# Mutating a nanobody against an Olivibacter DUF4248 domain-containing protein

Target, possibly a single domain of the protein: MNQHRLYIYPKDVTIITGKGIRHAQRLLRTVHVALGKRPHQPVTFPEFARYMGLDEQAVREACIGTVVKKE

Starting nanobody (VHH): QVQLVESGGGVVQAGGSLRLSCAASGSSFSIFYMAWYRQAPGNVRRLVAAIFVAIGKTNYEDSVRGRFTISRDNAENTVSLQMNSLKPEDTAIYYCNVLALGDPNDPYEKSWGQGTQVTVSS

Predicted starting complex, target first:
């Protein structure tokens, strides 16, 4: 089973912020609008990290655990 | 406006230790992310270590894992970086980075410190 996720969901955001699911849903909606995404285009980890000024790998590791780094 | 005060930099011989400290003041925003970055001459600023406040999850650059420890004082808005077994390649300007949240419709606050020089001589 592929364990690498591209998309960030409200539950992931609760882990990062420590806020509840309602806050996470609103924040993701804010990011979605700011990125100009269409309704069927979820927010990705890179997009969320860039919007928030966070390191993408740090965000992924916090939400999903260690990601195999290809260098 | 949030002010970051960095301290603890300096000159040390290889194999030595330093402890950097960064105190955030002037904000009541909910801080959720505290980190240290570094920039060597001619290079881009890169993440060294980070902590996500709510879950206490830490992240480290591979080259410092096991040698550096990031920690946060829960009672204060202070983050520290304990740097052990320092090497000449750790020489850089180290920057503190803090992110804080308001409501989801309010702008979040992103702050950078002024930078503190760490020099490791061989």
């Amino acid at each position: 089973m592929n364990q690498h996720r591209l998309y960030i969901y409200p539950k992931d955001v609760t882990i990062i912020t420590g806020k509840g699911i309602r806050h996470a849903q609103r924040l993701l909606r804010t990011v979605h609008v700011a990125l100009g995404k269409r309704p069927h285009q979820p927010v990705t980890f890179p997009e969320f990290a860039r919007y928030m000024g966070l390191d993408e790998q740090a965000v992924r590791e916090a939400c999903i655990g260690t990601v195999v780094k290809k260098e | 406006q949030v002010q970051l005060v960095e301290s603890g930099g300096g000159v040390v011989q290889a194999g030595g230790s330093l402890r950097l400290s960064c105190a955030a003041s002037g904000s009541s925003f909910s801080i959720f992310y505290m980190a240290w970055y570094r920039q060597a001459p001619g290079n881009v600023r890169r993440l060294v270590a980070a902590i996500f406040v709510a879950i206490g999850k830490t992240n480290y650059e591979d080259s410092v894992r096991g040698r550096f420890t990031i920690s946060r004082d829960n009672a204060e808005n202070t983050v520290s970086l304990q740097m052990n077994s320092l090497k000449p390649e750790d020489t850089a300007i180290y920057y503190c980075n803090v992110l804080a949240l308001g409501d989801p419709n309010d702008p979040y606050e992103k702050s950078w410190g002024q930078g503190t020089q760490v020099t490791v001589s061989s």

The site is mostly helical. It includes the target's hydrophobic I15, I16, M52, L54, A58, V59 and A62, its acidic D55 and E61, and a stretch from H23 to T30. The nanobody meets it with all three binding loops (CDR1, CDR2 and CDR3) and framework residue L47. Both chains are numbered sequentially, without an antibody numbering scheme.

Every structure and binding effect described here is computed, not measured. In each round, a script mutates the working design, the best nanobody so far, and the variant is compared with it.

## Round 1: V53S, L99F, A100P

In CDR3, L99 packs against the target's L54. Neither A100 beside it nor V53 in CDR2 makes a steady contact.

The mutations bring a large predicted loss, and the starting design stays. The variant cannot be placed reliably on the target, so its contacts are unknown. Phenylalanine may crowd the target's L54, or proline may distort CDR3.

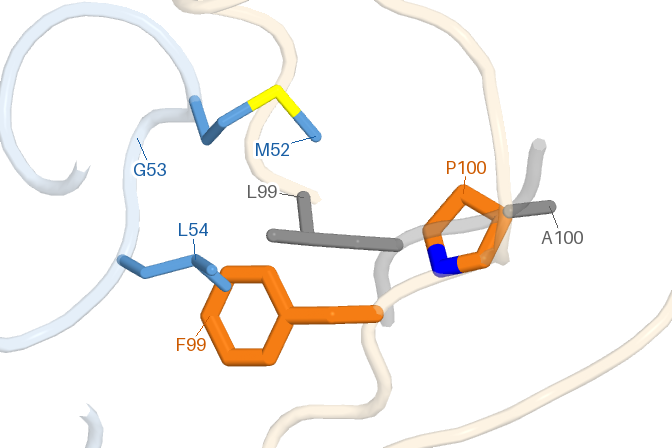
L99F and A100P near target M52, G53 and L54, with old side chains gray, new ones orange and target residues blue. Each close-up shows one of several predicted models, with close polar atoms joined by dashes; the text follows the consensus of the predictions, so the two can differ.

## Round 2: Y33G, F52Y, I55F

Y33 in CDR1 rests on the target's L54. In CDR2, F52 covers a hydrophobic patch formed by the target's I16, A58, V59 and A62, while I55 touches the target's I15.

Predicted affinity falls sharply, and the variant is dropped. No dependable pose emerges. Glycine removes a packing ring and tyrosine brings a hydroxyl toward a nonpolar surface, either of which could be costly.

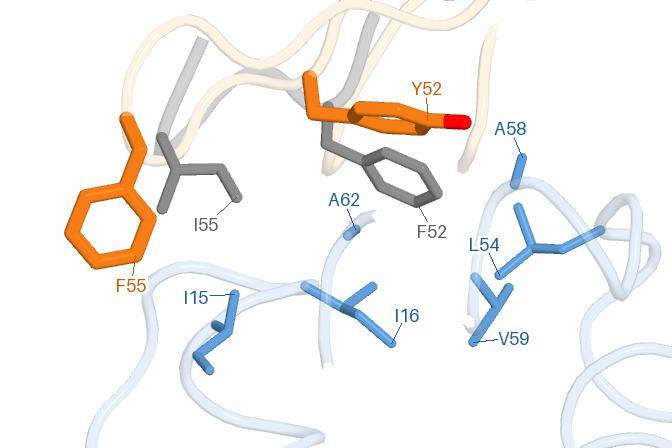
F52Y and I55F, overlaid on the earlier pose, with target I15, I16, A58, V59 and A62.

## Round 3: F32V, Y33F, F52L, I55V

F32 in CDR1 reaches the target's I16, T17, M52 and L54. Y33, F52 and I55 pack around the target's L54, hydrophobic patch and I15, respectively.

This set is far inferior by the score and is discarded, its placement uncertain. All four replacements are hydrophobic but smaller, so together they may leave too little surface for packing.

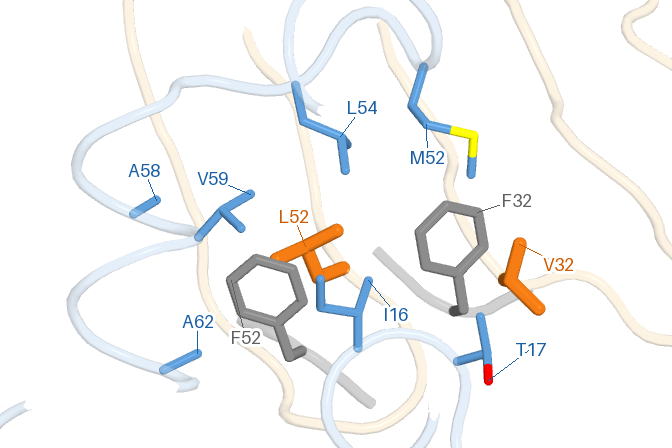
F52L and F32V beside target I16, T17, M52, L54 and V59.

## Round 4: F32W, Y33G

These neighboring CDR1 rings both touch the target's L54, and F32 also meets the target's I16, T17 and M52.

The pair is predicted to weaken binding greatly and is not kept. With no trustworthy pose, crowding by tryptophan cannot be distinguished from the loss of the tyrosine ring.

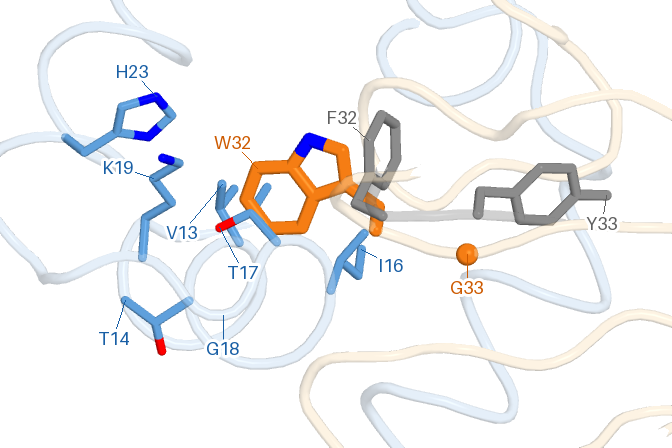
F32W and Y33G, overlaid on the earlier pose, near target I16, T17 and G18.

## Round 5: F52L, I55L, N97S, Y108E

F52 and I55 cover the target's hydrophobic patch and I15. In CDR3, N97 grazes the target's G53, while Y108 packs on the target's Y51 and M52 and hydrogen-bonds to that Y51's backbone.

A large predicted loss follows, leaving the working design unchanged. The pose is unresolved. Two packing rings disappear at once, and charged glutamate is probably a poor partner for the target's Y51 and M52.

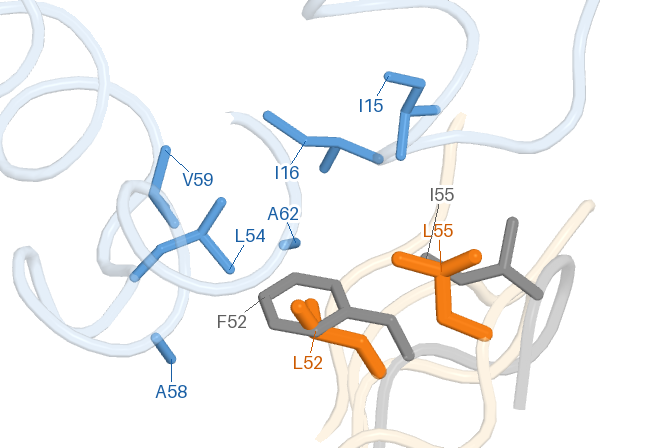
F52L and I55L among target I15, I16, A58, V59 and A62.

## Round 6: S30D, F32Y, Y33E, F52I

S30 in CDR1 only brushes the target's K19. F32 and Y33 share the target's L54, and F52 sits on the hydrophobic patch.

By the score, the variant is far inferior, and it is set aside. No reliable pose shows whether aspartate reaches the target's K19. Glutamate at 33 may be unwelcome beside the target's nonpolar L54 and acidic D55.

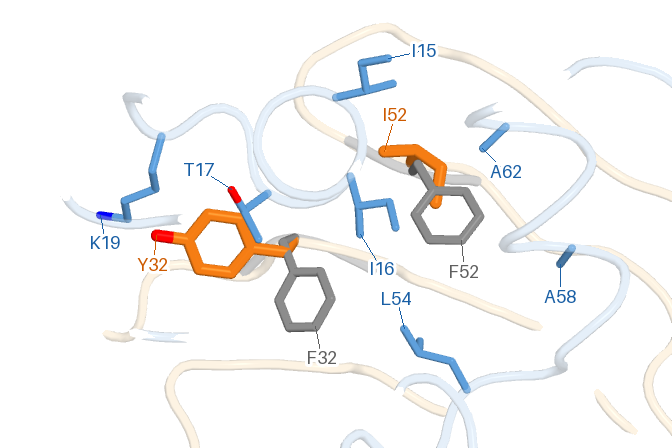
F52I and F32Y, overlaid on the earlier pose, with target I16, T17, L54, A58 and A62.

## Round 7: F52W, D103L

F52 contacts the target's I16, A58, V59 and A62. D103 in CDR3 has no steady partner.

Predicted affinity is essentially unchanged, so the starting design remains. W52 keeps the patch contacts and adds the target's L54, while L103 stays unengaged. The binder's K57 gains a hydrogen bond to the target's E61 backbone, but its P104 loses contact with the target's R26 and T30. The patch appears to accommodate a larger ring, though gains and losses may cancel.

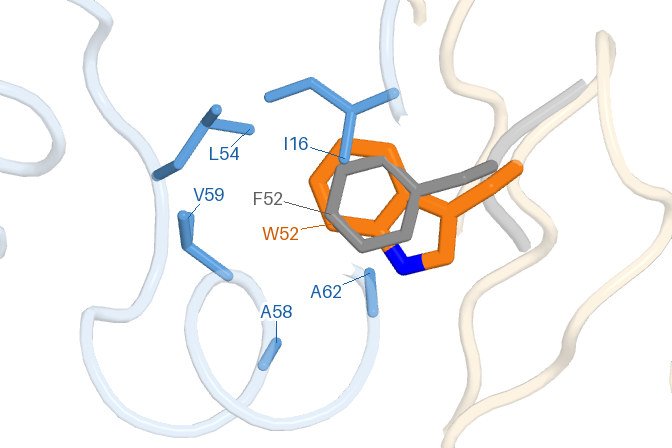
F52W with target I16, L54, A58, V59 and A62.

## Round 8: Y33R, P104W, Y108V

P104 in CDR3 packs on the target's H23 and R26, and its backbone hydrogen-bonds to the target's T30. Y33 lies on the target's L54, and Y108 on the target's Y51 and M52.

These mutations are predicted to weaken binding and are not adopted. The binder's position is uncertain. Losing both tyrosines may strip away packing, and replacing proline may loosen the loop.

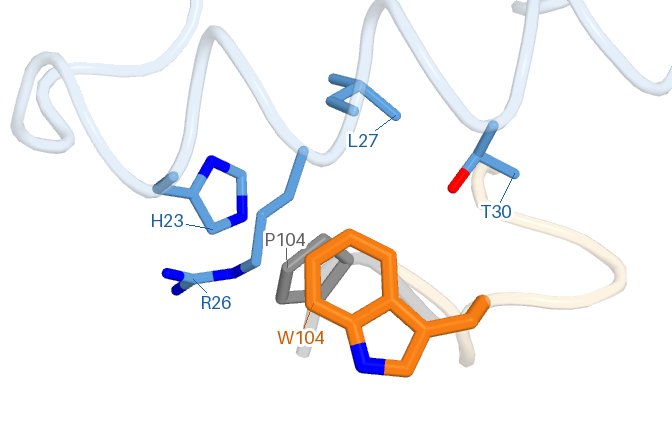
P104W, overlaid on the earlier pose, with target H23, R26, L27 and T30.

## Round 9: F32V, Y108F

F32 spans the target's I16, T17, M52 and L54. Y108 packs on the target's Y51 and M52, with a hydrogen bond to the backbone of the former.

Predicted affinity rises, and the variant becomes the working design. V32 touches only the target's T17. F108 keeps the ring packing without the hydrogen bond, and P104 also loses its bond to the target's T30. Meanwhile the binder's L99 and K110 reach the target's M52, and K110 also meets the target's G53. The mutations may let CDR3 settle more closely here, although neither can be credited alone.

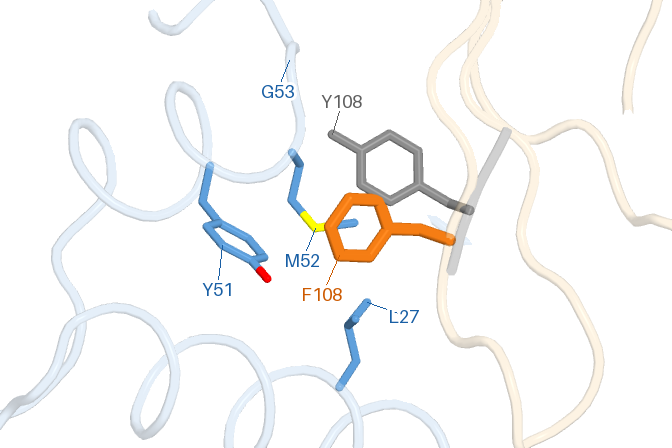
Y108F beside target L27, Y51, M52 and G53.

## Round 10: V32P, A54V

V32 rests on the target's T17. The binder's A54, in CDR2, lightly skims the target from I15 to G18.

The outcome is a predicted loss, so the round 9 design stands. P32 still touches the target's T17, and V54 packs on the target's G18. These contacts do not explain the decline.

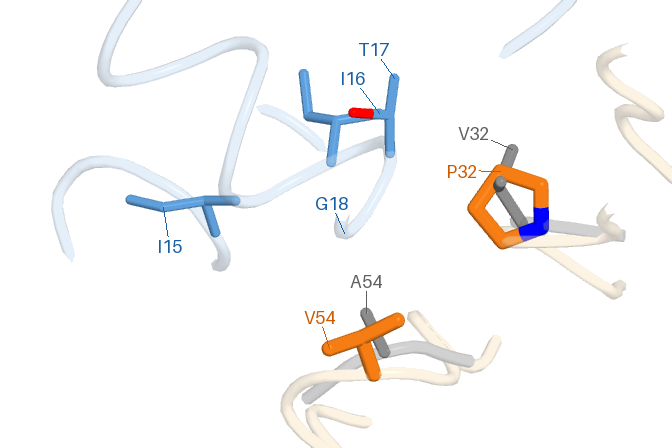
A54V and V32P along target I15, I16, T17 and G18.

## Round 11: V32F, G102L, F108Y

V32 touches the target's T17, F108 packs on the target's Y51 and M52, and G102 in CDR3 has no steady contact.

The variant is inferior by the score and is not retained. F32 reaches the target's T17 and M52, Y108 recovers its hydrogen bond, and L102 finds no partner. The binder's K110 loses the target's M52. This reversal fits the interpretation of round 9, though removing a flexible glycine could also contribute.

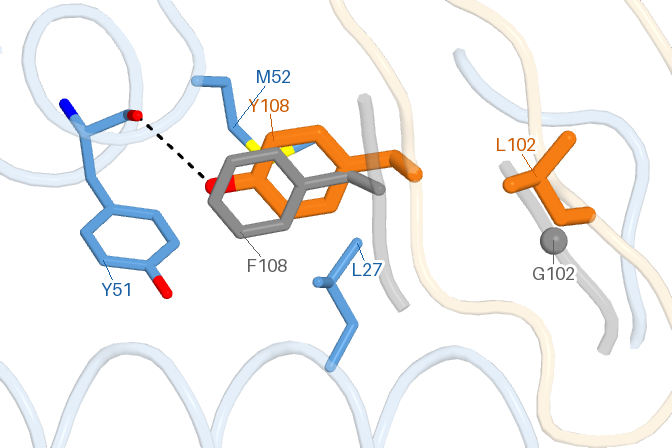
F108Y and G102L with target L27, Y51 and M52.

## Round 12: Y33F, A54S, I55F, K110L

Y33 and I55 pack on the target's L54 and I15, respectively, and A54 skims the target's I15 to G18. K110 in CDR3 lies against the target's M52 and G53.

Predicted affinity drops steeply, and none of the mutations is kept. No convincing pose is available. Phenylalanine may be too bulky at 55, but the other changes could equally be responsible.

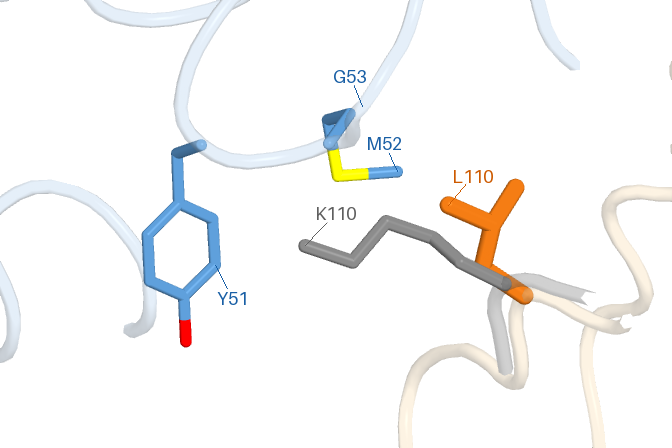
K110L next to target Y51, M52 and G53.

## Round 13: F52V, L99K

F52 covers the target's hydrophobic patch, and L99 now packs on the target's M52 and L54.

The pair produces a large predicted loss and is abandoned. The pose is indeterminate, but both changes plausibly erode hydrophobic packing: valine has little reach, and lysine brings charge to a nonpolar contact.

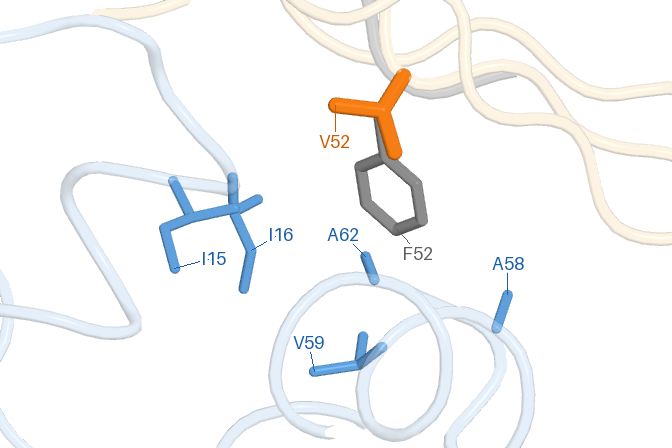
F52V, overlaid on the earlier pose, with target I16, A58, V59 and A62.

## Round 14: A54L, I55L, N97R

A54 lies close to the target's I15 to G18, I55 packs on the target's I15, and N97 just reaches the target's G53.

The trio is predicted to weaken binding severely, so the round 9 design continues. The complex cannot be modelled with confidence. Leucine at 54 and arginine at 97 add bulk near target glycines, where room may be limited.

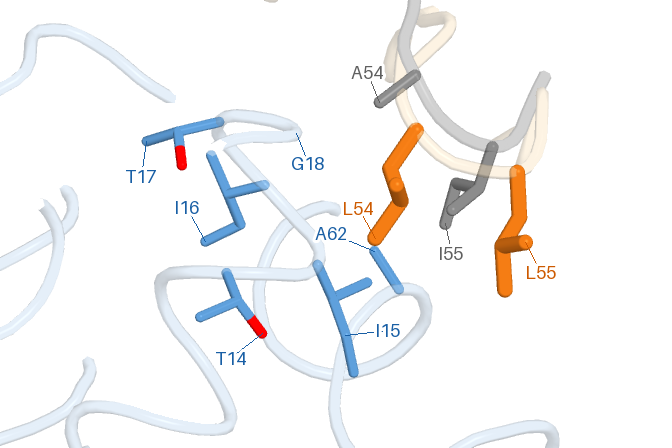
A54L and I55L near target I15, I16, T17 and G18.

## Round 15: V32P, A54V, K110N

V32 contacts the target's T17, A54 grazes the target's I15 to G18, and K110 packs on the target's M52 and G53.

This combination is superior by the score and becomes the working design. The pose shifts, leaving no mutated residue in steady contact, while the binder's D106 gains a hydrogen bond to the target's H23. Only K110N distinguishes this variant from that of round 10, so it makes the difference in this background. The shorter, neutral side chain may permit the new seating.

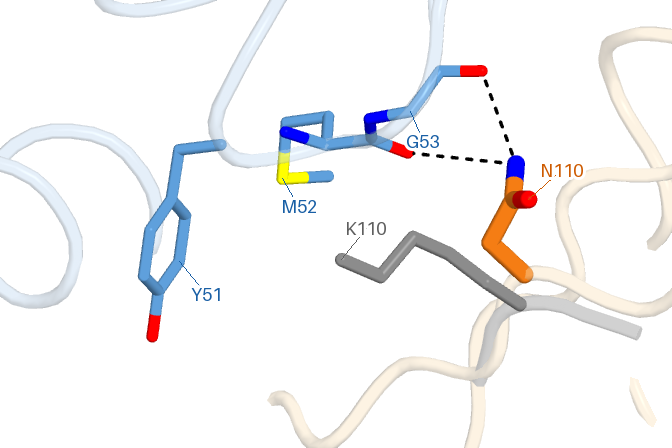
K110N beside target Y51, M52 and G53.

## Round 16: D103K, P104R, N105D, D106N

Of these consecutive CDR3 residues, only D106 now has a steady contact, its hydrogen bond to the target's H23.

The mutations yield a predicted gain and are all carried forward. N106 hydrogen-bonds to the target's R26 backbone and packs on the target's R26 and L27, while K103, R104 and D105 remain unengaged. Unlike aspartate, asparagine can donate a hydrogen bond to a backbone carbonyl. That may help, but the other mutations could also reshape the loop.

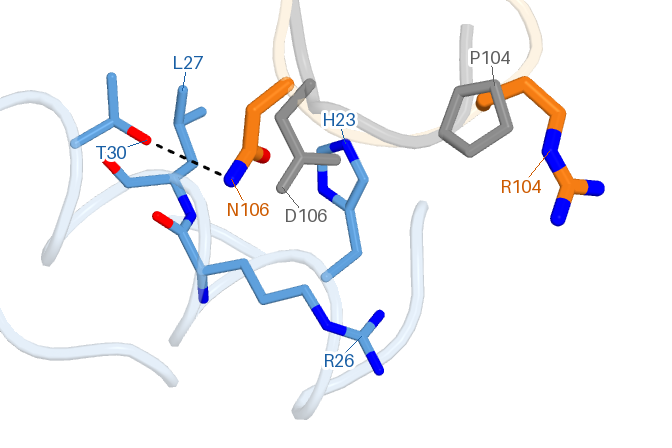
D106N and P104R with target H23, R26, L27 and T30.

## Round 17: F52L, D105G, F108V

F52 sits on the target's hydrophobic patch and F108 on the target's Y51 and M52. D105 has no steady partner.

Predicted affinity falls a long way, and the round 16 design is retained. L52 only grazes the patch, and V108 and G105 make no steady contact. The binder's N59 switches its hydrogen bond from the target's E61 to D55, and N110 loses one to the target's M52 backbone. New packing by the binder's I55 and P107 apparently cannot replace the two rings.

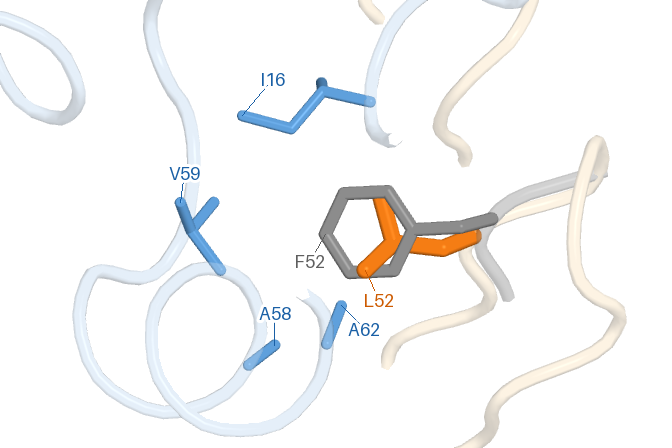
F52L facing target I16, A58, V59 and A62.

## The final design

The best design comes from round 16 and carries F32P, A54V, D103K, P104R, N105D, D106N, Y108F and K110N. It is far superior to the start by the score, and its predicted interface is moderately confident.

Final nanobody: QVQLVESGGGVVQAGGSLRLSCAASGSSFSIPYMAWYRQAPGNVRRLVAAIFVVIGKTNYEDSVRGRFTISRDNAENTVSLQMNSLKPEDTAIYYCNVLALGKRDNPFENSWGQGTQVTVSS

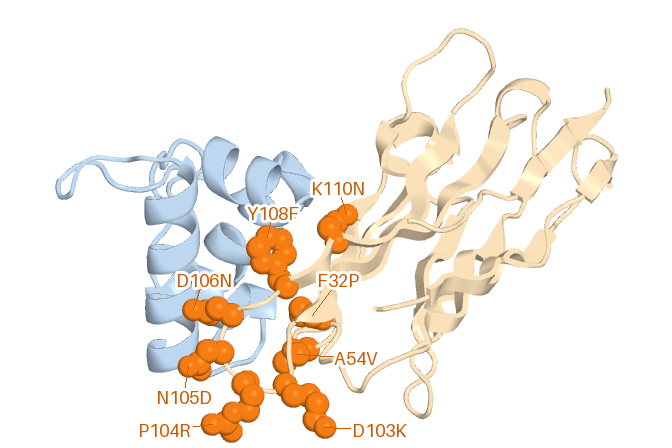
The final complex, with the target pale blue, the binder pale orange and side chains that differ from the start as orange spheres.

## What the target wants from a binder

The predictions favor aromatic rings at binder positions 52 and 108. F52 covers the target's I16, A58, V59 and A62, where tryptophan also appears tolerated. F108 packs on the target's Y51 and M52 without needing a hydroxyl. Around them, the binder's L99 meets the target's M52 and L54, Y33 the target's L54 and D55 backbone, and I55 the target's I15. Compact P32 and V54 touch the target's T17 and G18 in the final model, though this pair was favored only alongside K110N.

At the edges, the predictions favor neutral amides. The binder's N59 hydrogen-bonds to the target's E61, N106 to the target's R26 backbone, and N110 to the backbone of the target's M52 and G53.

They disfavor aliphatic replacements for the rings at 52 and 108, charge at 33, 99 or 108, and glycine at 33. Every variant that altered Y33 or I55 also brought a predicted loss. Because mutations always came in groups, these cautions rest on recurring patterns and chemistry rather than on single substitutions.